Designing a nanobody against a Paenibacillus purple acid phosphatase N-terminal domain-containing protein

This site poses a problem of mixed chemistry. Its strands and loops place greasy and aromatic side chains beside acids and exposed backbone, so a binder has to cover the former while leaving the latter with polar partners. The target is a purple acid phosphatase N-terminal domain-containing protein from Paenibacillus, possibly just one domain of it. Every structure and binding outcome here is computed, and none is measured.

Target sequence: MAKDDYGNYVKSEVYKFTTLSLSEPLIITGVQAYSTGTTFTKFEWSTNHNATSALYFGVDPLNLDQTAITVEDGGTLHLAYADQLTPGTTYYYQVVAKDDYGNYVKSEVYKFTTLTENK

Starting nanobody: EVQLVESGGGLVQPGGSLRLSCAASGRGFRYNSAGWYRQAPGKGRELVAGIDNLGLKTGYADSVKGRFTISRDNAKNTLYLQMNSLRPEDTAVYYCAFGIQRLSGGPGSSAKYWGQGTLVTVSS

Backbone model:
Amino acid sequence: MAKDDYGNYVKSEVYKFTTLSLSEPLIITGVQAYSTGTTFTKFEWSTNHNATSALYFGVDPLNLDQTAITVEDGGTLHLAYADQLTPGTTYYYQVVAKDDYGNYVKSEVYKFTTLTENK
Amino acid sequence: EVQLVESGGGLVQPGGSLRLSCAASGRGFRYNSAGWYRQAPGKGRELVAGIDNLGLKTGYADSVKGRFTISRDNAKNTLYLQMNSLRPEDTAVYYCAFGIQRLSGGPGSSAKYWGQGTLVTVSS
Repeated sequence: MAKDDYGNYVKSEVYKFTTLSLSEPLIITGVQAYSTGTTFTKFEWSTNHNATSALYFGVDPLNLDQTAITVEDGGTLHLAYADQLTPGTTYYYQVVAKDDYGNYVKSEVYKFTTLTENK
Repeated sequence: EVQLVESGGGLVQPGGSLRLSCAASGRGFRYNSAGWYRQAPGKGRELVAGIDNLGLKTGYADSVKGRFTISRDNAKNTLYLQMNSLRPEDTAVYYCAFGIQRLSGGPGSSAKYWGQGTLVTVSS
């Protein structure tokens, strides 16, 4: 049964849109590279709630021109890897994340160094 | 696992336009960078255009800059390539790819998932 147009209509619209967008800030934690070899590395990071993210990396900290390959994302645990890396090389990387509430954040820039090849 | 199906290829005259589509099924489309590669007869596969999963970065091969536009619709799990001002040298099999590290440049770029390809022929 419809209530008068003023009360019911306004109440429904307000509940759906306004309160969710301001509920919690998005926070990235635990960013690290691990299992780093001569030509590849794994990455992990966490977010305090569900987010979609990307990890950018490169040899120039001012131009992170590559993106890690995602293994797990969309939740609070995030996993990725990179391959075809140059041995004995320092790479810089940064995580970017966004959530369904419109929050968008970047991590600090971190670095890792691939192992050298023994011949 | 992800399956990729390209469509929109065909025969077109020089100067014409085509729009390629790539429908993705399975988990993971929204979480990876994607791109279009092409392979002309007798040549290696090359990255034509790439776009990241967040929609923040795009890249193009120099040979297609200003003529081709990559886009994605994560709600529809679809990747697009708008190809304008087509030339005979654009003739190739075009492949949709997901899980790429570079959005432009670099030899031998690899991808985690590949489509089966769609043929584009640009000829009078």

Numbering runs sequentially along each chain, without an antibody scheme. Residues belong to the nanobody unless marked as the target's, and CDR1 to CDR3 are its binding loops. Each candidate is compared with the parent sequence, the best design so far.

Would Tyr31 to Lys, Leu54 to His, Ile100 to Asn and Lys112 to Met be a predicted gain or loss for binding? Tyr31 (CDR1) rests on target Thr70, Asp73 and Gly74, and Leu54 (CDR2) on target Thr52, Ser53, Ala54, Val96 and Lys98. In CDR3, Ile100 grazes target Thr67 and Ile69, while Lys112 meets target Ile69 and hydrogen-bonds to the Thr70 backbone.

Prediction: A large loss. His54 hydrogen-bonds to target Thr52 but leaves Ala54, Val96 and Lys98, and Lys31 keeps only target Thr70. Reduced packing may be responsible.

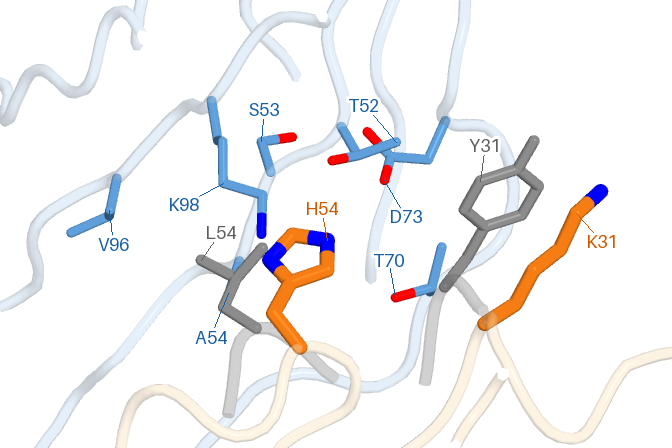
Leu54 to His and Tyr31 to Lys near target Thr52, Val96 and Thr70, with old side chains gray, new ones orange and target residues blue. Throughout, dashed lines are the polar contacts of just the one model drawn; some don't hold up in repeat predictions, and the text doesn't count them.

Is predicted binding worse or better with Ser33 to Ala, Asp52 to Glu and Lys57 to Phe? Ser33 brushes target Thr67, Asp52 hydrogen-bonds to target Tyr56, and Lys57 lies on that ring while bonding to the target's Leu64 backbone.

Prediction: Neither; about unchanged. Glu52 keeps its hydrogen bond and joins Phe57 in packing on target Tyr56, perhaps offsetting the lost backbone bond.

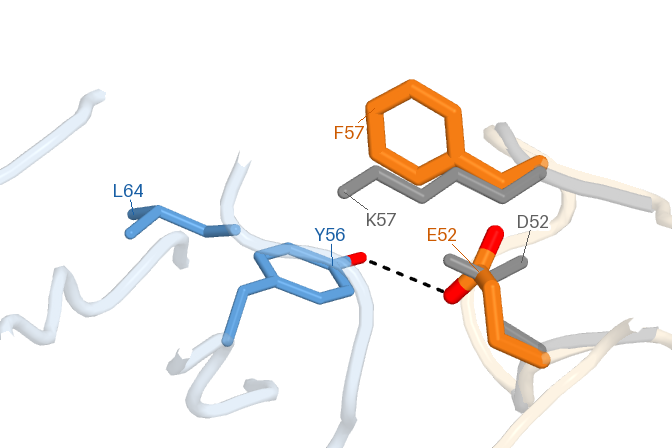
Asp52 to Glu and Lys57 to Phe, with target Tyr56 and Leu64.

What are Asn32 to Tyr, Leu56 to Met and Gln101 to Thr likely to do to modelled binding? Asn32 hydrogen-bonds to the target's Thr70 backbone, and Leu56 touches target Tyr104. Gln101 packs on target Ile69 and Ala82 and hydrogen-bonds to target Gln66 and the backbones of Thr67 and Asp83.

Prediction: Likely diminish it greatly. Tyr32 trades its bond for contact with target Ile69, and Thr101, probably too short, retains only the backbone pairing with target Thr67. Met56 adds target Lys98.

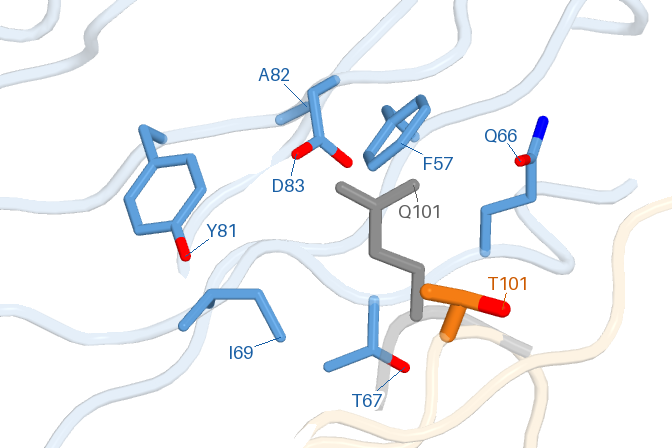
Gln101 to Thr, with target Gln66, Thr67, Ile69 and Asp83.

Up, down or flat: how does Pro107 to Arg affect predicted binding? This CDR3 proline has no lasting target contact.

Prediction: Flat. Arginine finds no partner either. Lys112 loses its bond to target Thr70, which suggests that bond is dispensable.

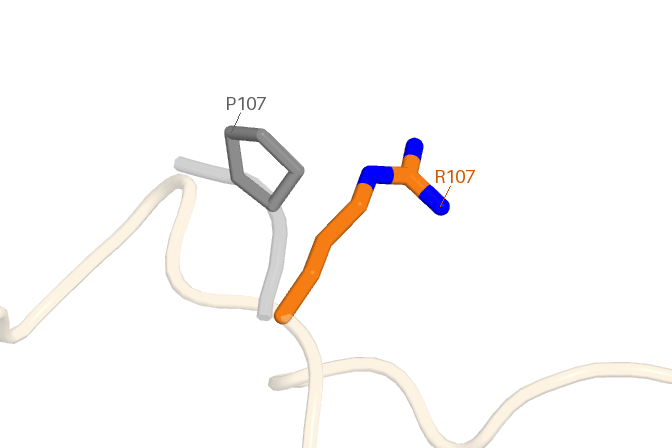
Pro107 to Arg, with no target residue close enough to draw.

Is the predicted effect of Arg27 to Gly, Ser33 to Ile and Lys112 to Ile on affinity enhancing, neutral or detrimental? Arg27 has no stable partner, Ser33 skims target Thr67, and Lys112 touches target Ile69 and Thr70.

Prediction: Strongly detrimental. No reliable binding pose emerges, so contacts cannot explain the result.

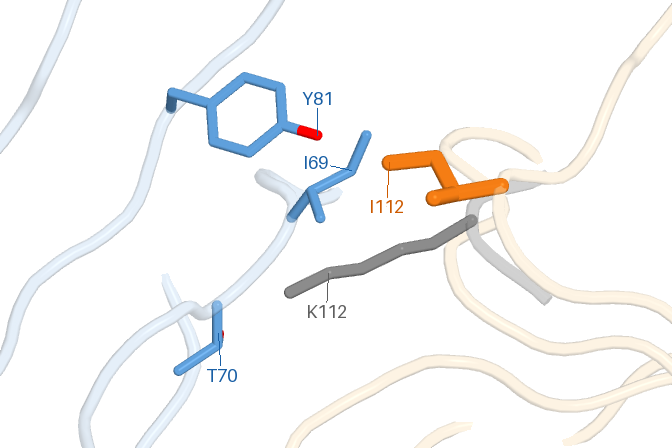
Lys112 to Ile, with target Ile69, Thr70 and Tyr81.

Would Tyr31 to Val, Leu54 to Val, Leu56 to Glu and Gln101 to Ile be a predicted gain or loss? The old residues lie around target Thr70, Ala54, Tyr104 and Ile69, respectively.

Prediction: A large loss. The nanobody shifts, Val31 and Ile101 disengage, Glu56 moves to target Tyr56, and Arg102 swaps its salt bridge from target Asp65 to Asp83. Val54 keeps most of its packing, so the cause may lie elsewhere.

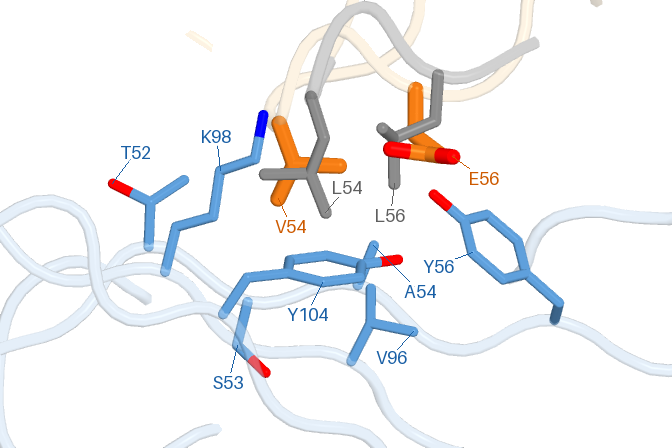
Leu54 to Val and Leu56 to Glu, with target Ala54, Tyr56, Val96 and Tyr104.

Is modelled binding worse or better with Leu54 to Thr, Leu56 to Asp and Gly99 to Thr? The leucines cover the patch around target Ala54, Val96 and Tyr104, while Gly99 just reaches target Ile69.

Prediction: Much worse. The pose is too uncertain to interpret, though polar groups may suit this greasy patch poorly.

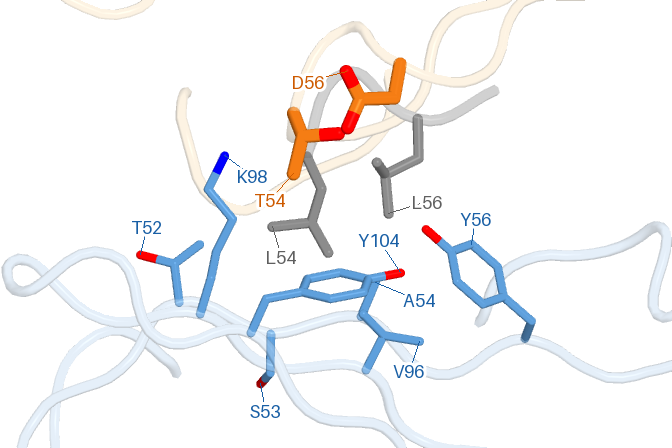
Leu54 to Thr and Leu56 to Asp, overlaid on the parent's pose near target Ala54, Val96 and Tyr104.

What are Tyr31 to Lys, Lys57 to Val and Gly99 to Ile expected to do to binding? Tyr31 spans target Thr70, Asp73 and Gly74, Lys57 meets target Tyr56 and Leu64, and Gly99 grazes target Ile69.

Prediction: Likely diminish it. Ile99 now packs on target Ile69, but Lys31 leaves target Asp73 and Gly74, and Val57 cannot bond to target Leu64. Those losses may outweigh the new packing.

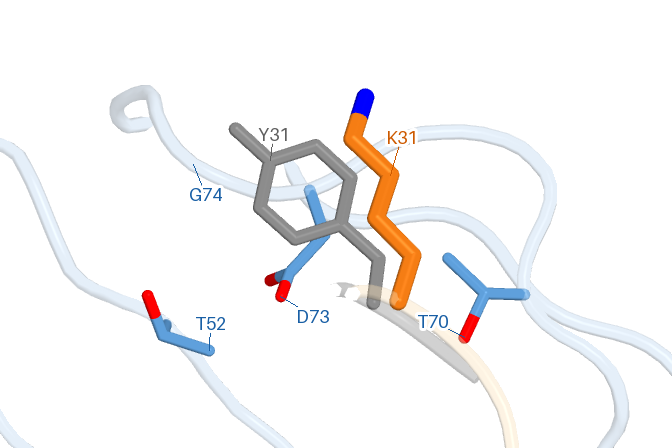
Tyr31 to Lys, with target Thr70, Asp73 and Gly74.

Up, down or flat: where does predicted binding go with Ser33 to Thr, Leu56 to Lys and Ile100 to Val? Leu56 rests on target Tyr104, and the others lightly touch target Thr67, with Ile100 also near Ile69.

Prediction: Far down. Thr33 packs on target Thr67 and Lys56 still reaches target Tyr104, so contacts explain little. A charge near target Lys98 might be unfavorable.

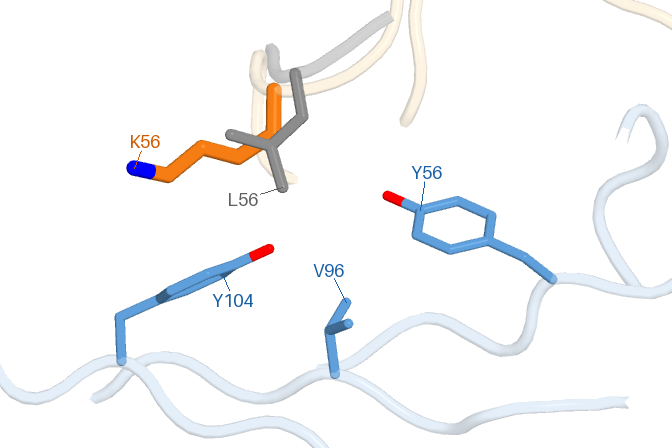
Leu56 to Lys, with target Tyr56, Val96 and Tyr104.

Are Tyr31 to Phe, Leu56 to Ile and Lys57 to Arg predicted to be enhancing, neutral or detrimental? Tyr31 covers target Thr70, Asp73 and Gly74, Leu56 meets target Tyr104, and Lys57 engages target Tyr56 and Leu64.

Prediction: Enhancing, and all three edits enter the parent sequence. Each preserves its side chain's character and main contacts, while Lys112 gains packing on target Tyr81 and a salt bridge with target Asp83. These may contribute, but no edit can be credited alone.

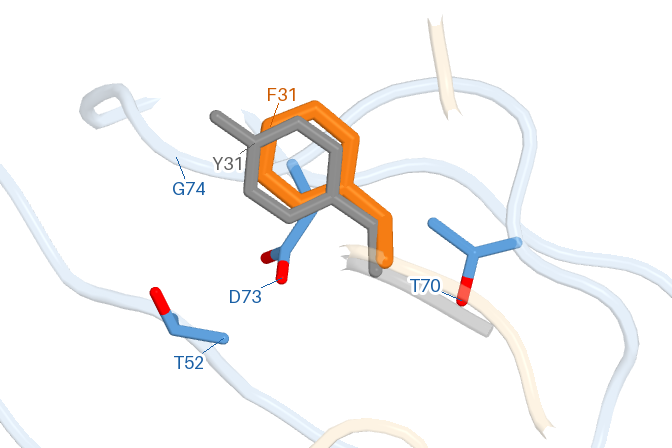
Tyr31 to Phe, with target Thr70, Asp73 and Gly74.

Would Gln101 to Leu be a predicted gain or loss? The glutamine lies against target Ile69 and Ala82 and hydrogen-bonds to target Gln66, Thr67 and Asp83.

Prediction: A large loss. Leucine keeps target Ile69 and the backbone pairing with Thr67 but forfeits the other bonds, and Arg102 loses its salt bridge with target Asp65. Since leucine is similar in size, the missing amide probably matters most.

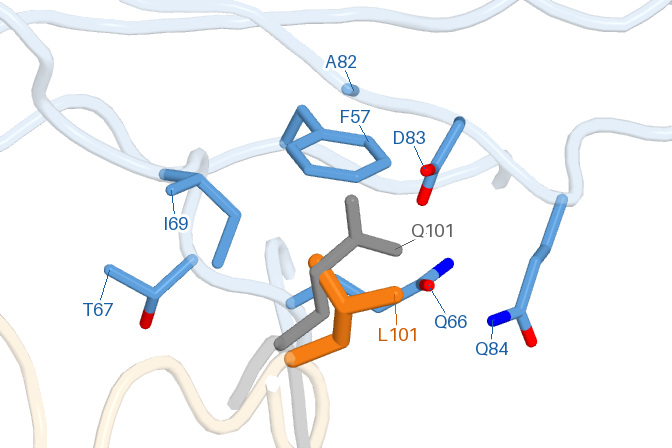
Gln101 to Leu, with target Gln66, Thr67, Ile69 and Asp83.

Is predicted binding worse or better with Phe31 to Gly, Ser33 to Asn, Asp52 to Ser and Ser110 to Lys? Phe31 packs on target Thr70 and Asp73, Asp52 bonds to target Tyr56, and the serines brush target Thr67 and Gln84, respectively.

Prediction: Much worse. Asn33 and Lys110 pack more closely, but the ring's packing and the bond to target Tyr56 vanish. Asn32 and Lys112 also lose polar partners, and these losses probably add up.

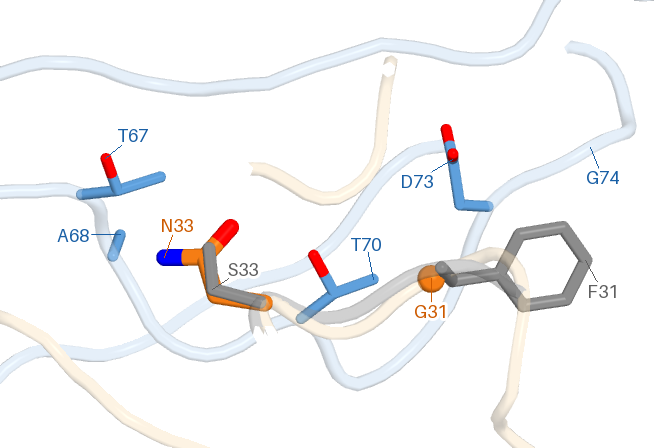
Phe31 to Gly and Ser33 to Asn, with target Thr67, Thr70 and Asp73.

What is Pro107 to Arg expected to do to binding in the current parent sequence? The proline still has no steady partner.

Prediction: Likely nothing. Arg107 stays clear of the target. Lys112 loses target Tyr81 and Asp83, so those contacts may count for little.

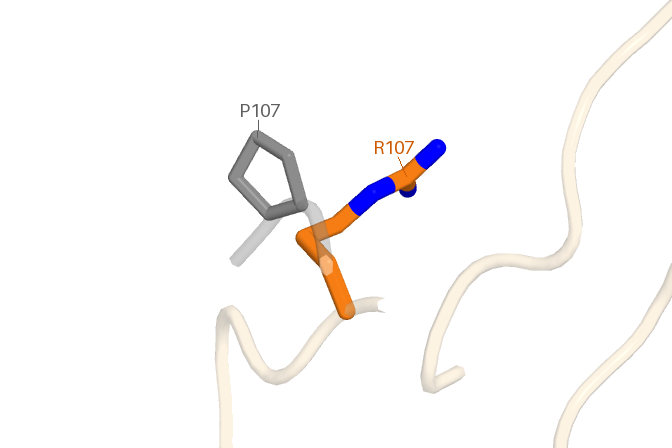
Pro107 to Arg, with no target residue within drawing range.

Up, down or flat: how do Gly28 to Thr, Ser104 to Thr, Pro107 to Arg and Ser109 to Arg affect predicted binding? None of the old residues consistently touches the target.

Prediction: Up, and the parent sequence takes all four. Only Thr28 makes even light contact, with target Thr70 and Val71, and Phe31 loses its backbone bond to target Thr70. Arg27 now pairs with target Glu72, so CDR1 may sit differently, but the cause is unclear.

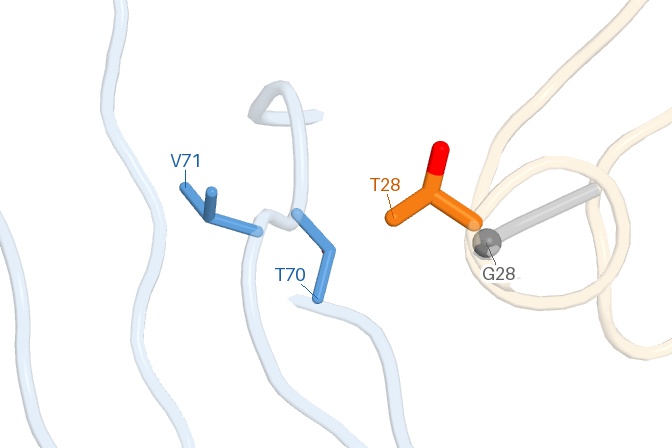
Gly28 to Thr, with target Thr70 and Val71.

Are Arg27 to His, Asn53 to Val, Ile56 to Phe and Arg57 to Met predicted to be enhancing, neutral or detrimental? Arg27 pairs with target Glu72, Ile56 touches target Tyr104, and Asn53 and Arg57 bond to the backbones of target Ser53 and Leu64, respectively.

Prediction: Strongly detrimental. Val53 and Phe56 add packing on target Ala54 and Val96, but all three polar links disappear, as does Arg102's salt bridge. Greasy contact apparently cannot replace them together.

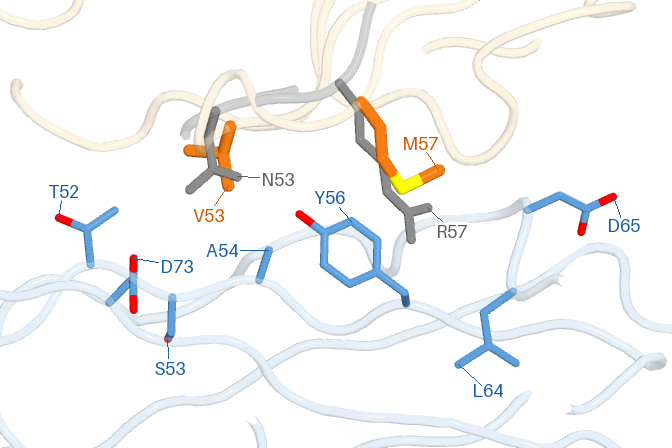
Arg57 to Met and Asn53 to Val, with target Ser53, Ala54, Tyr56 and Leu64.

Would Leu54 to Ile, Arg57 to Tyr and Lys112 to Thr be a predicted gain or loss? Leu54 sits among target Thr52, Ser53, Ala54 and Lys98, Arg57 engages target Tyr56 and Leu64, and Lys112 meets target Ile69, Tyr81 and Asp83.

Prediction: A loss. Ile54 keeps its contacts, but Tyr57 drops the backbone bond and Thr112 lacks the reach and charge for target Asp83. Either or both may contribute.

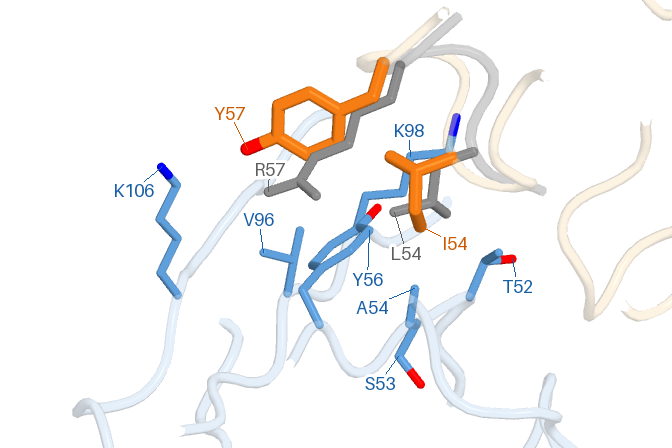
Leu54 to Ile and Arg57 to Tyr, with target Ala54, Tyr56 and Lys98.

Is modelled binding worse or better with Ile56 to Ala? The isoleucine packs on target Tyr104.

Prediction: Neither; about unchanged. Alanine gives up that contact, suggesting it contributes little.

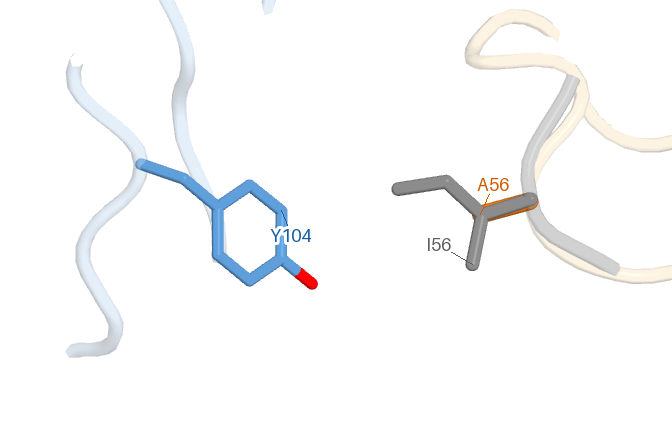
Ile56 to Ala, with target Tyr104.

What is Gly55 to Glu expected to do to binding? This CDR2 glycine makes no lasting target contact.

Prediction: Likely enhance it, and the edit is kept. Glu55 has no steady partner either, so contacts leave the improvement unexplained.

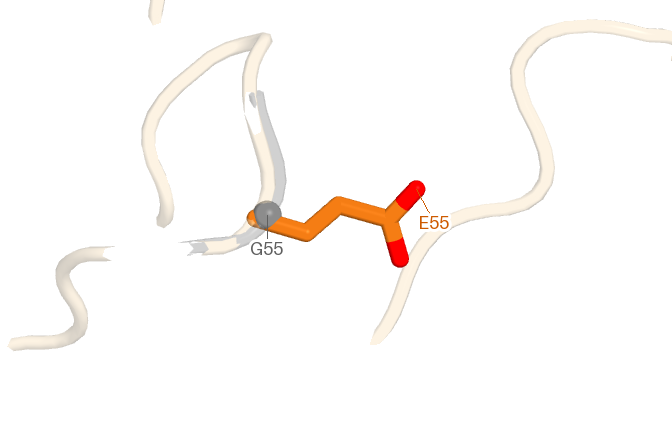
Gly55 to Glu, with no target residue near enough to show.

That candidate is the best overall, with a confidently modelled interface and predicted binding far better than at the start. It carries Thr28, Phe31, Glu55, Ile56, Arg57, Thr104, Arg107 and Arg109.

Final nanobody: EVQLVESGGGLVQPGGSLRLSCAASGRTFRFNSAGWYRQAPGKGRELVAGIDNLEIRTGYADSVKGRFTISRDNAKNTLYLQMNSLRPEDTAVYYCAFGIQRLTGGRGRSAKYWGQGTLVTVSS

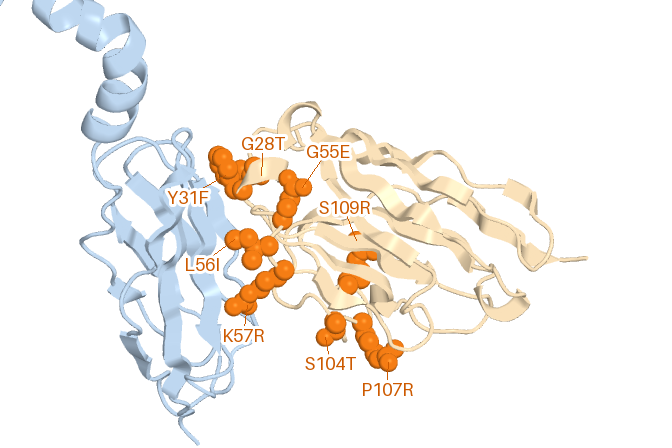
The final complex, with the target pale blue, the nanobody pale orange and side chains that differ from the start as orange spheres.

What does this target want from a binder? Most clearly, the predictions favor Gln101, whose amide reaches the target's Asp83 backbone. Evidence from combined edits supports an aromatic ring at 31 against target Thr70 and Asp73, leucine at 54 over target Ala54, and an acid at 52 for target Tyr56. Asn32, Asn53 and Arg57 bond to exposed target backbone, although phenylalanine at 57 is tolerated in one combination. Arg27, Arg102 and Lys112 pair with target Glu72, Asp65 and Asp83, respectively. Glu55 is favored without a visible partner.

The predictions disfavor a hydrophobic or short side chain at 101 and the removal of several polar links at once. Position 56 accepts isoleucine or alanine, but every candidate with a charge there is predicted to bind far worse, always alongside other edits.